An arginine lies amid the binding site on this target, a BAH domain-containing protein from Kalanchoe fedtschenkoi. To one side is a short helix bearing aromatic, aliphatic and acidic side chains, and to the other are a phenylalanine-bearing loop and the end of the chain. The binder is a 93-residue minibinder that meets this surface with three helices.

Target sequence: MARRNNAAASSRQVLESLTISYDSININIKVGDDILLKPPRGLAPYVAKVTELTTDCKRGKNNNVQIRGQWYYRPEDAKGGRRSFHGKNELFLSNHVDTQSPESVEGKCKVHTFEEYLELDEVEDTDYFYRLKYDPITQGFDPDRLEV

Starting binder sequence: RITGPPSLEVTLEDGELRLRFTYDPDDPEARRLEELLQRLERRLNREMAGASLRDQAENLAQSVGVLFRSFLGPEEAERRHESFRRQVRAIVQ

This is the structural model for those sequences.
Amino acid sequence: MARRNNAAASSRQVLESLTISYDSININIKVGDDILLKPPRGLAPYVAKVTELTTDCKRGKNNNVQIRGQWYYRPEDAKGGRRSFHGKNELFLSNHVDTQSPESVEGKCKVHTFEEYLELDEVEDTDYFYRLKYDPITQGFDPDRLEV
Amino acid sequence: RITGPPSLEVTLEDGELRLRFTYDPDDPEARRLEELLQRLERRLNREMAGASLRDQAENLAQSVGVLFRSFLGPEEAERRHESFRRQVRAIVQ
């Protein structure tokens, strides 16, 4: 029997986790994790929260794995650019949701709410935070950015 | 939820921005906000030590606004945030 996968016709199934390999290191990804994604050359990695993992599962094997992610924006990539009052590891939570291939993943990080970030005793290089939400279509912030 | 009439003041002392939050110590949410404001002050002074006073004040005002929205209703958060912004403007003017 031919083992033709029909991704459009097969039922998509939800995965609880996914293990991928990057530079010979295994990365385990679960819904709710924050991940780093391969950027254009010369830029910092993209950052996303994993909202769903799906596959075309056949005979217990994962096929055509997709990662649904909610994007965080770096100040450099948002309206107005990076300003001096932005924190070093500050991101903006966006309403932009997209689907990514597992091969785009370069690692994991932790994106905190501002309250969670303030509770950290030690801040590591992979600790990010957000205190603003950003809509890339309207280029608006919630709450509005405030000037002194 | 904050009970009673808490207030947040900002001053400039020895080149550093200082926060003083007056609150009912028997209110557990007010105690939580005070703890976060103390952490915010320390984090700001550490992370922005080389920045101008204006930039530090802008970061502080934005951060306080976020915390007020976490602990207060939207109308009260906006009123207290505007009062705080006026204090900040007076310091950086």
């Amino acid at each position: 029997m031919a083992r033709r996968n029909n991704a459009a016709a097969s039922s998509r199934q939800v995965l609880e986790s996914l293990t991928i390999s990057y530079d010979s290191i295994n990365i385990n990804i679960k819904v709710g994790d924050d991940i780093l994604l391969k950027p254009p050359r010369g830029l910092a990695p993209y950052v996303a929260k994993v909202t769903e993992l799906t596959t075309d599962c056949k005979r217990g094997k994962n096929n055509n794995v997709q990662i649904r992610g909610q994007w965080y924006y770096r100040p450099e990539d948002a309206k107005g650019g990076r300003r001096s009052f932005h924190g070093k590891n500050e991101l903006f939570l966006s309403n932009h949701v997209d689907t990514q291939s597992p091969e785009s993943v370069e690692g994991k990080c932790k994106v905190h709410t501002f309250e969670e970030y303030l509770e950290l005793d030690e801040v590591e290089d992979t600790d990010y935070f957000y205190r603003l939400k950003y809509d890339p279509i309207t280029q608006g912030f919630d709450p509005d950015r405030l000037e002194v | 939820r904050i009970t009673g009439p808490p207030s947040l003041e900002v001053t400039l002392e020895d080149g550093e921005l200082r926060l003083r939050f007056t609150y009912d110590p028997d209110d557990p949410e007010a105690r939580r906000l005070e703890e976060l404001l103390q952490r915010l002050e320390r984090r700001l002074n550490r992370e922005m030590a080389g920045a101008s006073l204006r930039d530090q004040a802008e970061n502080l005002a934005q951060s306080v606004g976020v915390l007020f929205r976490s602990f207060l209703g939207p109308e009260e958060a906006e009123r207290r945030h505007e009062s705080f912004r006026r204090q900040v403007r007076a310091i950086v003017q």

All structures and binding outcomes here are computed predictions, and none is measured. Every change is made in the binder, on the best design so far, which is initially the starting sequence.

## Design 1: S63D and H81Y

The S63D, H81Y variant's predicted grip on the target is looser than before. On helix 2, D63 turns the serine's hydrogen bond with target R131 into a salt bridge, and on helix 3, Y81 adds a hydrogen bond to the backbone of target E147. However, binder R43 and D55 lose their hydrogen bonds to the target, which may outweigh these gains. Neither change is kept.

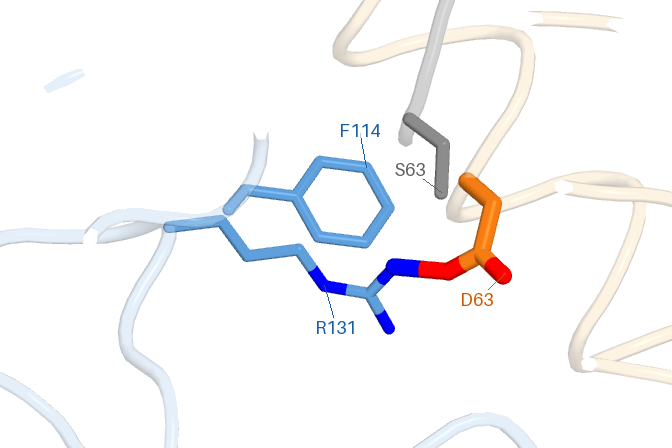
S63D beside target F114 and R131, with the old side chain in gray, the new one in orange and target residues in blue. The close-ups each come from a single predicted structure, whose polar contacts are dashed; a bond that most other predictions lack is treated as absent in the text.

## Design 2: L40V

Introducing L40V leaves predicted affinity about the same. The helix 1 leucine rests against target L118, and the valine touches both L118 and F114, while binder R39 loses its salt bridge to target D121. A smaller aliphatic group seems tolerable here, but L40 stays.

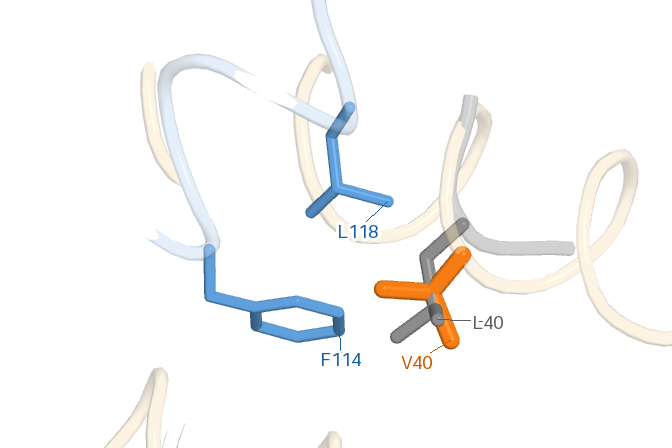
L40V with target F114 and L118.

## Design 3: R43I

Once R43I is made, the binder is expected to hold the target more loosely than the best design so far. From helix 1, the arginine donates hydrogen bonds to the backbone of target Y117 and L120. Isoleucine keeps only a nonpolar contact with L118, so the missing bonds are the likely cost. R43 is retained.

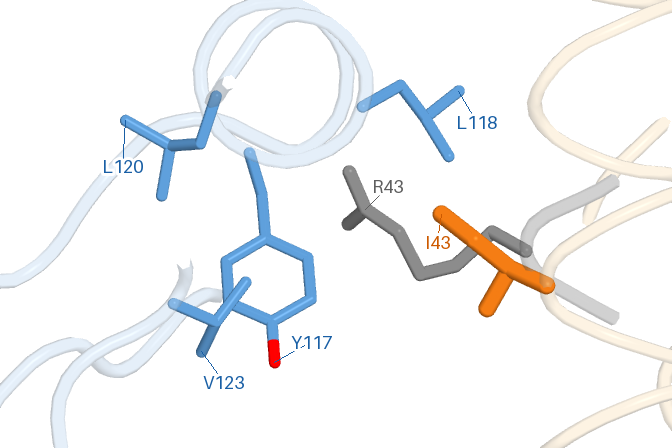
R43I with target Y117, L118, L120 and V123.

## Design 4: G65Q

The binder carrying G65Q is predicted to outperform the best design so far. Glycine on helix 2 makes no lasting contact, whereas glutamine lies against target P143 and L146. Binder R69 gains a salt bridge to target D142, although binder E47 loses its hydrogen bond to target Y117. Filling this space probably helps, and glutamine also favors a helix more than glycine does. G65Q is carried forward.

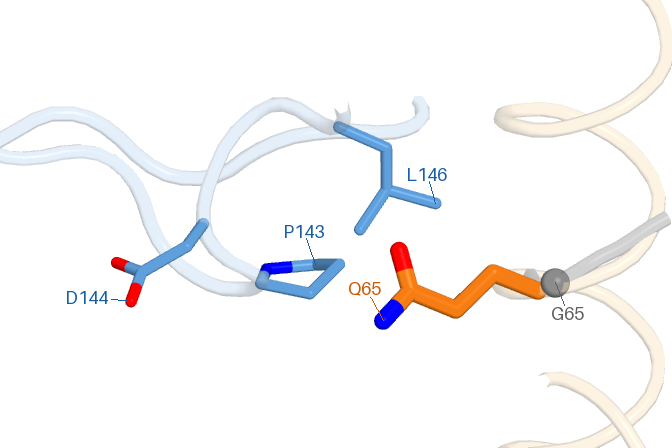
G65Q with target P143, D144 and L146.

## Design 5: L40Y and Q65R

The L40Y, Q65R variant has a weaker predicted hold than the best design so far. Y40 reaches target F114 as well as L118, and R65 keeps the glutamine's contacts while adding a hydrogen bond to the backbone of target D144. Binder R32 loses a salt bridge to target E115, but the contacts do not identify which change is responsible. Both are dropped.

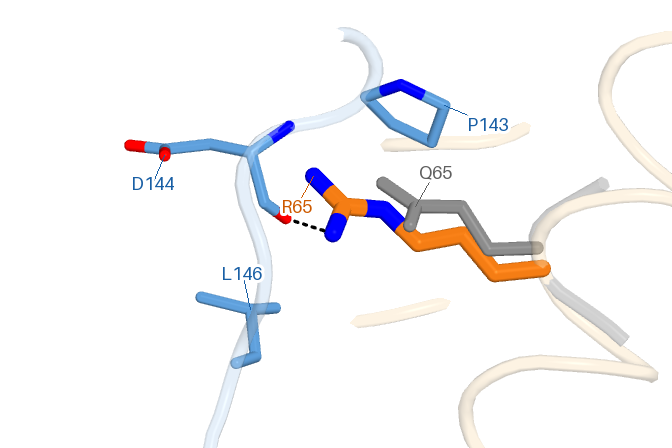
Q65R with target P143, D144 and L146.

## Design 6: R1G and E58A

Introducing R1G and E58A has little effect on computed affinity. Position 1, in a loop, stays clear of the target. On helix 2, A58 still touches target F85 but gives up V148, which binder V92 now contacts. The glutamate's charge appears dispensable, though neither change is adopted.

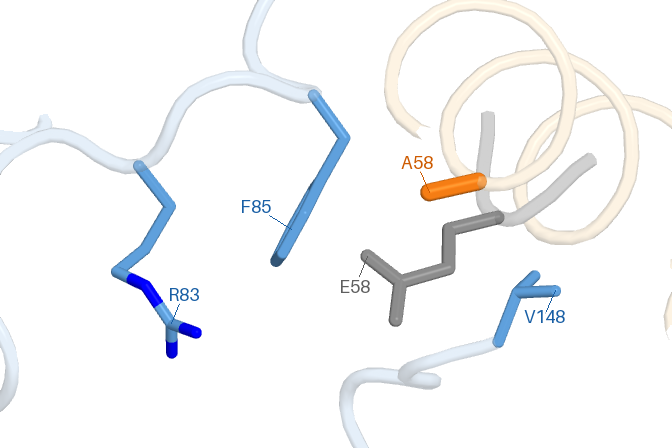
E58A with target R83, F85 and V148.

## Design 7: L40W

With L40W, the binder is expected to grip far more loosely than the best design so far. Tryptophan touches target F114 and L118, as valine does, but binder R32 loses its salt bridge to target E115 and binder N59 its hydrogen bond to the backbone of target F85. The large ring may displace the helices, which would also fit the L40Y result. L40 stays.

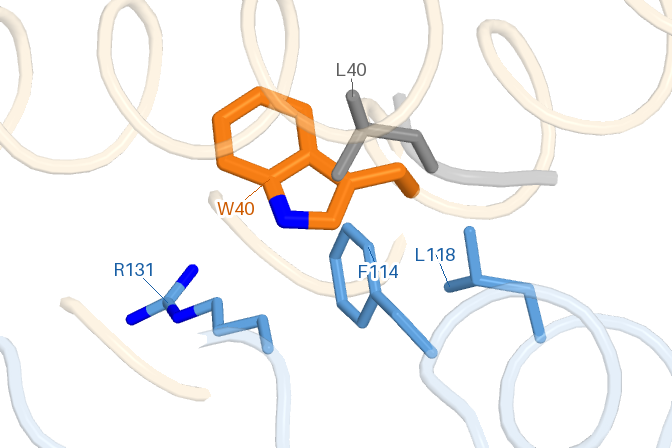
L40W with target F114, L118 and R131.

## Design 8: A57E and F71D

The binder carrying A57E and F71D is predicted to fall far short of the best design so far. Both positions are on helix 2 and originally only graze the target. E57 makes no stable contact, D71 puts a negative charge near target E115, and binder Q65 and H81 lose contact with target L146. Repulsion is plausible, as is disruption of the binder's own packing. Both changes are discarded.

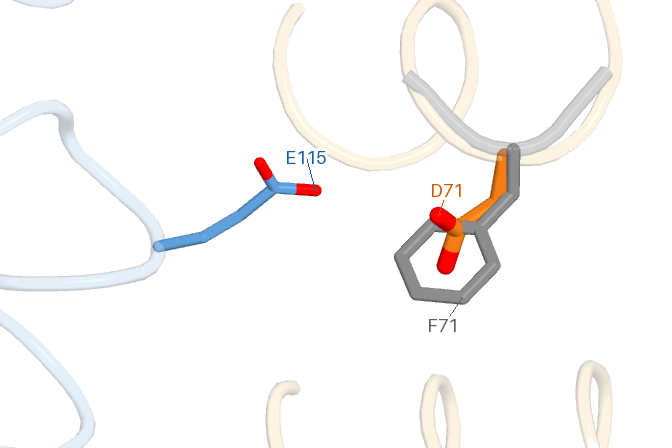
F71D with target E115.

## Design 9: R43F and R89Y

The modelled grip of the R43F, R89Y variant is looser than that of the best design so far. F43 nestles among target F114, Y117, L118 and F129 but cannot make the arginine's backbone hydrogen bonds. On helix 3, Y89 loses the contact with target V148. Either loss could outweigh the added nonpolar contact, and neither change is kept.

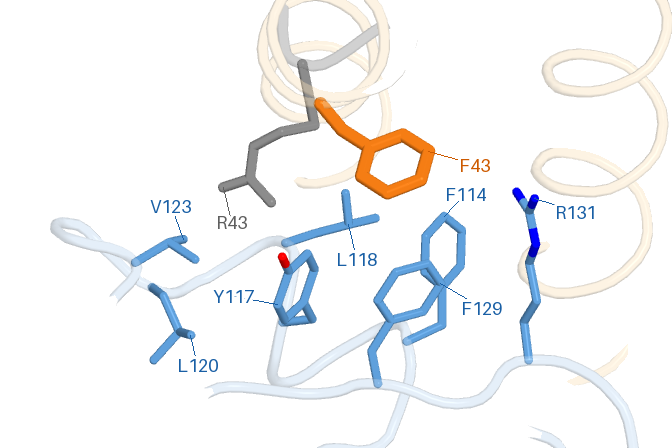
R43F with target F114, Y117, L118, L120, V123, F129 and R131.

## Design 10: R32E and R43A

Introducing R32E and R43A lowers predicted affinity. Reversing the charge at position 32, on helix 1, removes the salt bridges to target E115 and E119. A43 merely brushes target L118 and leaves the backbone of Y117 and L120 without its partner. The two effects cannot be separated, and both arginines stay.

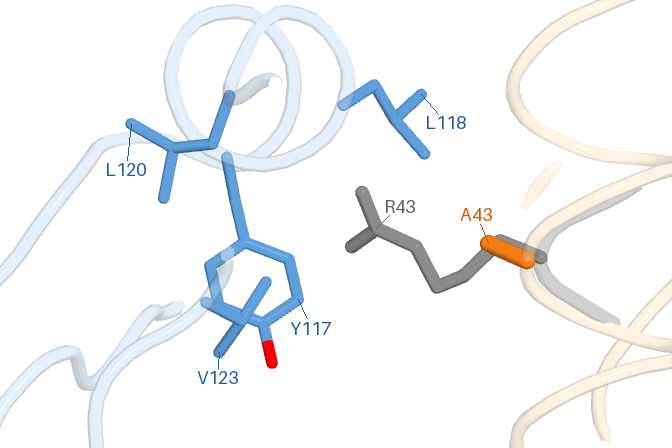
R43A with target Y117, L118, L120 and V123.

## Design 11: E58K and L67A

Once E58K and L67A are made, the expected grip is much looser than that of the best design so far. K58 still touches target F85 and V148 but brings a positive charge near target R83. On helix 2, A67 is too short to reach target F114 and L118 as leucine does. Repulsion and a gap in the nonpolar contact may both contribute, and the pair is dropped.

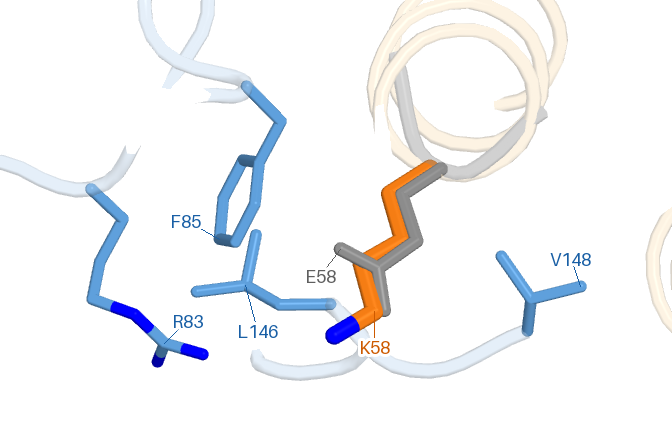
E58K with target R83, F85, L146 and V148.

## Design 12: A57Y and Q65F

The binder carrying A57Y and Q65F is predicted to underperform the best design so far. Y57 finds no lasting partner, F65 touches the same target residues as glutamine, P143 and L146, and binder V66 loses contact with target F114. The added rings bring no evident benefit, though the cause of the decline is unclear. Neither is kept.

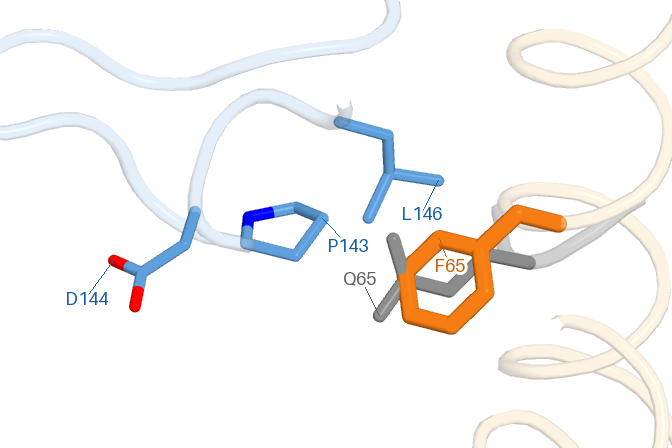
Q65F with target P143, D144 and L146.

## Design 13: R43I and R69K

The R43I, R69K variant's computed grip is far looser than that of the best design so far. I43 again forfeits the backbone hydrogen bonds. On helix 2, K69 keeps the positive charge but loses the salt bridge to target D142 and only skims P143. The drop exceeds that for R43I alone, suggesting that arginine's reach matters at 69, although that earlier design lacks G65Q. Both changes are discarded.

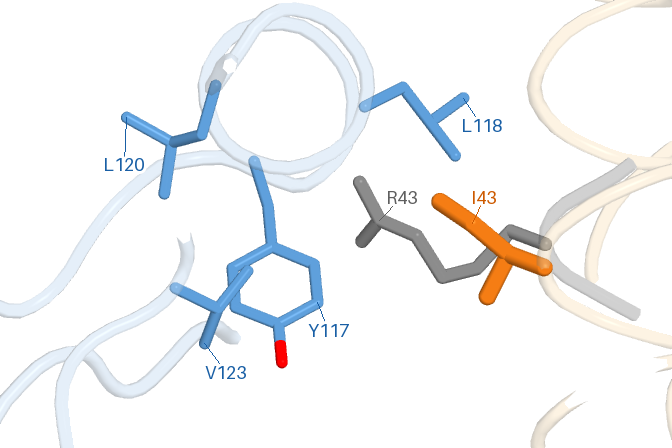
R43I with target Y117, L118, L120 and V123.

## Design 14: E58T and N59S

Introducing E58T and N59S into helix 2 raises predicted affinity. T58 keeps contact with target F85 and V148 and adds a hydrogen bond to the V148 backbone. S59 gives up the asparagine's bond to the F85 backbone but still bonds to target R131, now with a backbone hydrogen bond as well. Small hydroxyl side chains may let the helix sit closer, though neither change is tested alone. Both are carried forward.

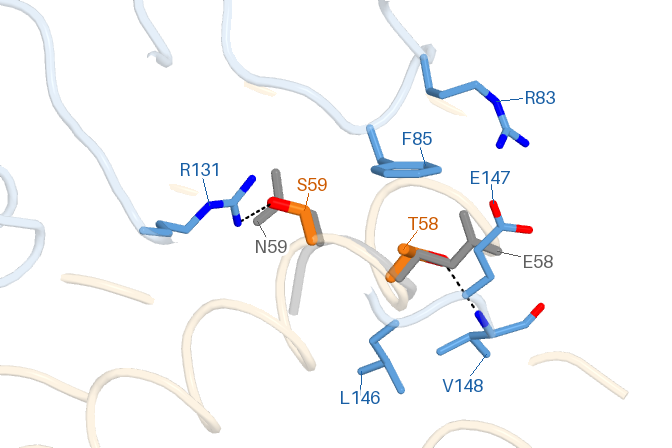
E58T and N59S with target R83, F85, R131, L146, E147 and V148.

## Design 15: R32I and E47R

With R32I and E47R, the binder is expected to hold the target far more loosely than the best design so far. The changes remove the helix 1 side chains that form salt bridges with target E115 and E119 and a hydrogen bond with target Y117, respectively. The variant cannot be placed reliably on the target, so its new contacts are unknown. Neither change is kept.

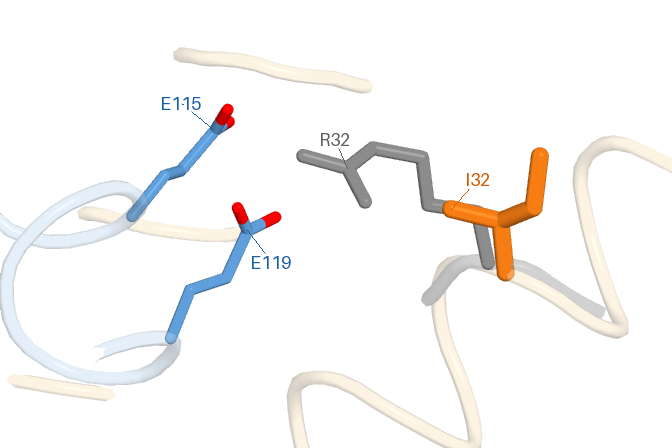
R32I with target E115 and E119, with the variant superimposed on the earlier design's pose.

## Design 16: M48F

The binder carrying M48F is predicted to roughly match the best design so far. The helix 1 methionine touches target F85, and phenylalanine extends that contact to H86. Either nonpolar side chain seems to suit this loop, and M48 stays.

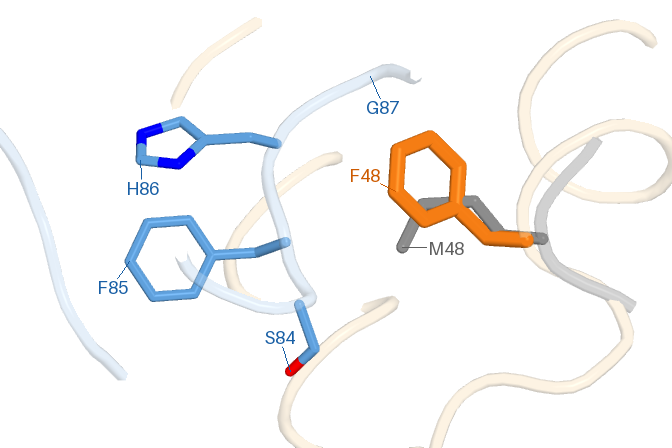
M48F with target S84, F85, H86 and G87.

## Design 17: T58I and S63W

The T58I, S63W variant's predicted hold is much weaker than that of the best design so far. I58 still meets target F85 and V148 but loses the bond to the V148 backbone. W63 lies against target F114 and R131 without the serine's hydrogen bond to R131. Since A58 is tolerated without that backbone bond, crowding by tryptophan is a plausible but unproven cause. Both changes are dropped.

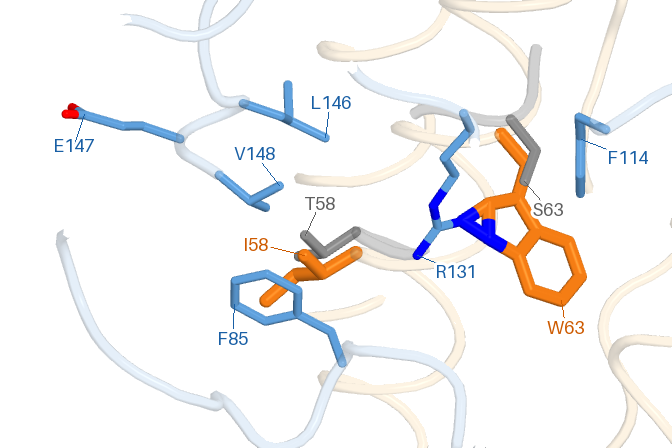
T58I and S63W with target F85, F114, R131, L146, E147 and V148.

## Design 18: D55A and Q62I

Introducing D55A and Q62I into helix 2 increases computed affinity. A55 still touches target S84 but loses the hydrogen bond to it and the contact with F85. I62 trades a bond to the backbone of target L146 for nonpolar contact with F85 and L146, while staying against R131 and L132. Binder R85 gains a hydrogen bond to the backbone of target E147. Isoleucine plausibly suits this largely nonpolar pocket, though credit belongs to the pair. Both are kept.

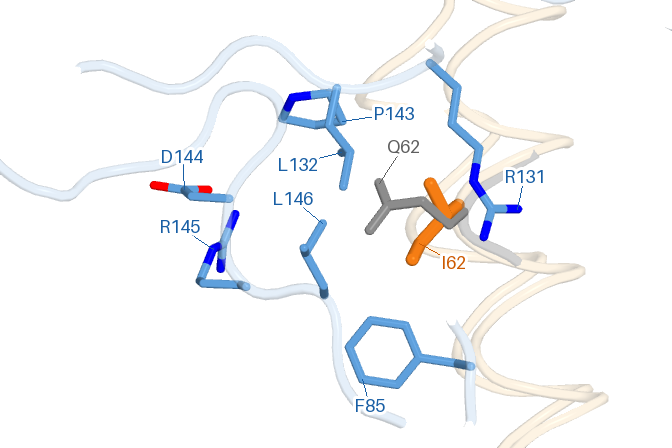
Q62I with target F85, R131, L132, P143, D144, R145 and L146.

## What the predictions favor

The best design overall is design 18, which carries D55A, E58T, N59S, Q62I and G65Q. It is predicted to bind far better than the starting sequence, with a confidently modelled interface.

Final binder sequence: RITGPPSLEVTLEDGELRLRFTYDPDDPEARRLEELLQRLERRLNREMAGASLRAQATSLAISVQVLFRSFLGPEEAERRHESFRRQVRAIVQ

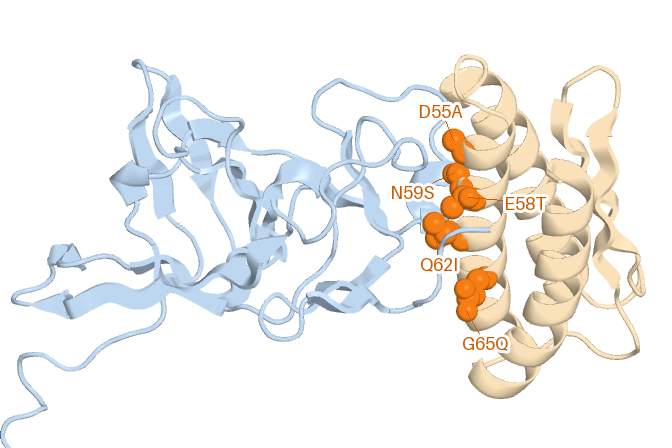
The final complex, with the target in pale blue, the binder in pale orange and side chains that differ from the start as orange spheres.

Along the target's helix, the predictions favor aliphatic side chains at binder positions 36, 40, 66 and 67, covering target F114 and L118. Arginines border this patch: binder R32 and R39 pair with target E119 and D121, and binder R43 bonds to the backbone of target Y117 and L120.

Around target R131, they favor serines at binder positions 59 and 63 and isoleucine at 62, with alanine at 55 and threonine at 58 toward target S84 and F85. The target's tail is met by binder Q65 at P143, binder R69 at D142, and the helix 3 residues R85, V88 and R89 near the chain's end.

The predictions argue against large rings at binder position 40 and nonpolar replacements for R43. On weaker evidence from paired changes, they also disfavor bulk at 63, shortening L67, replacing R32 or R69, and placing like charges beside target E115 or R83.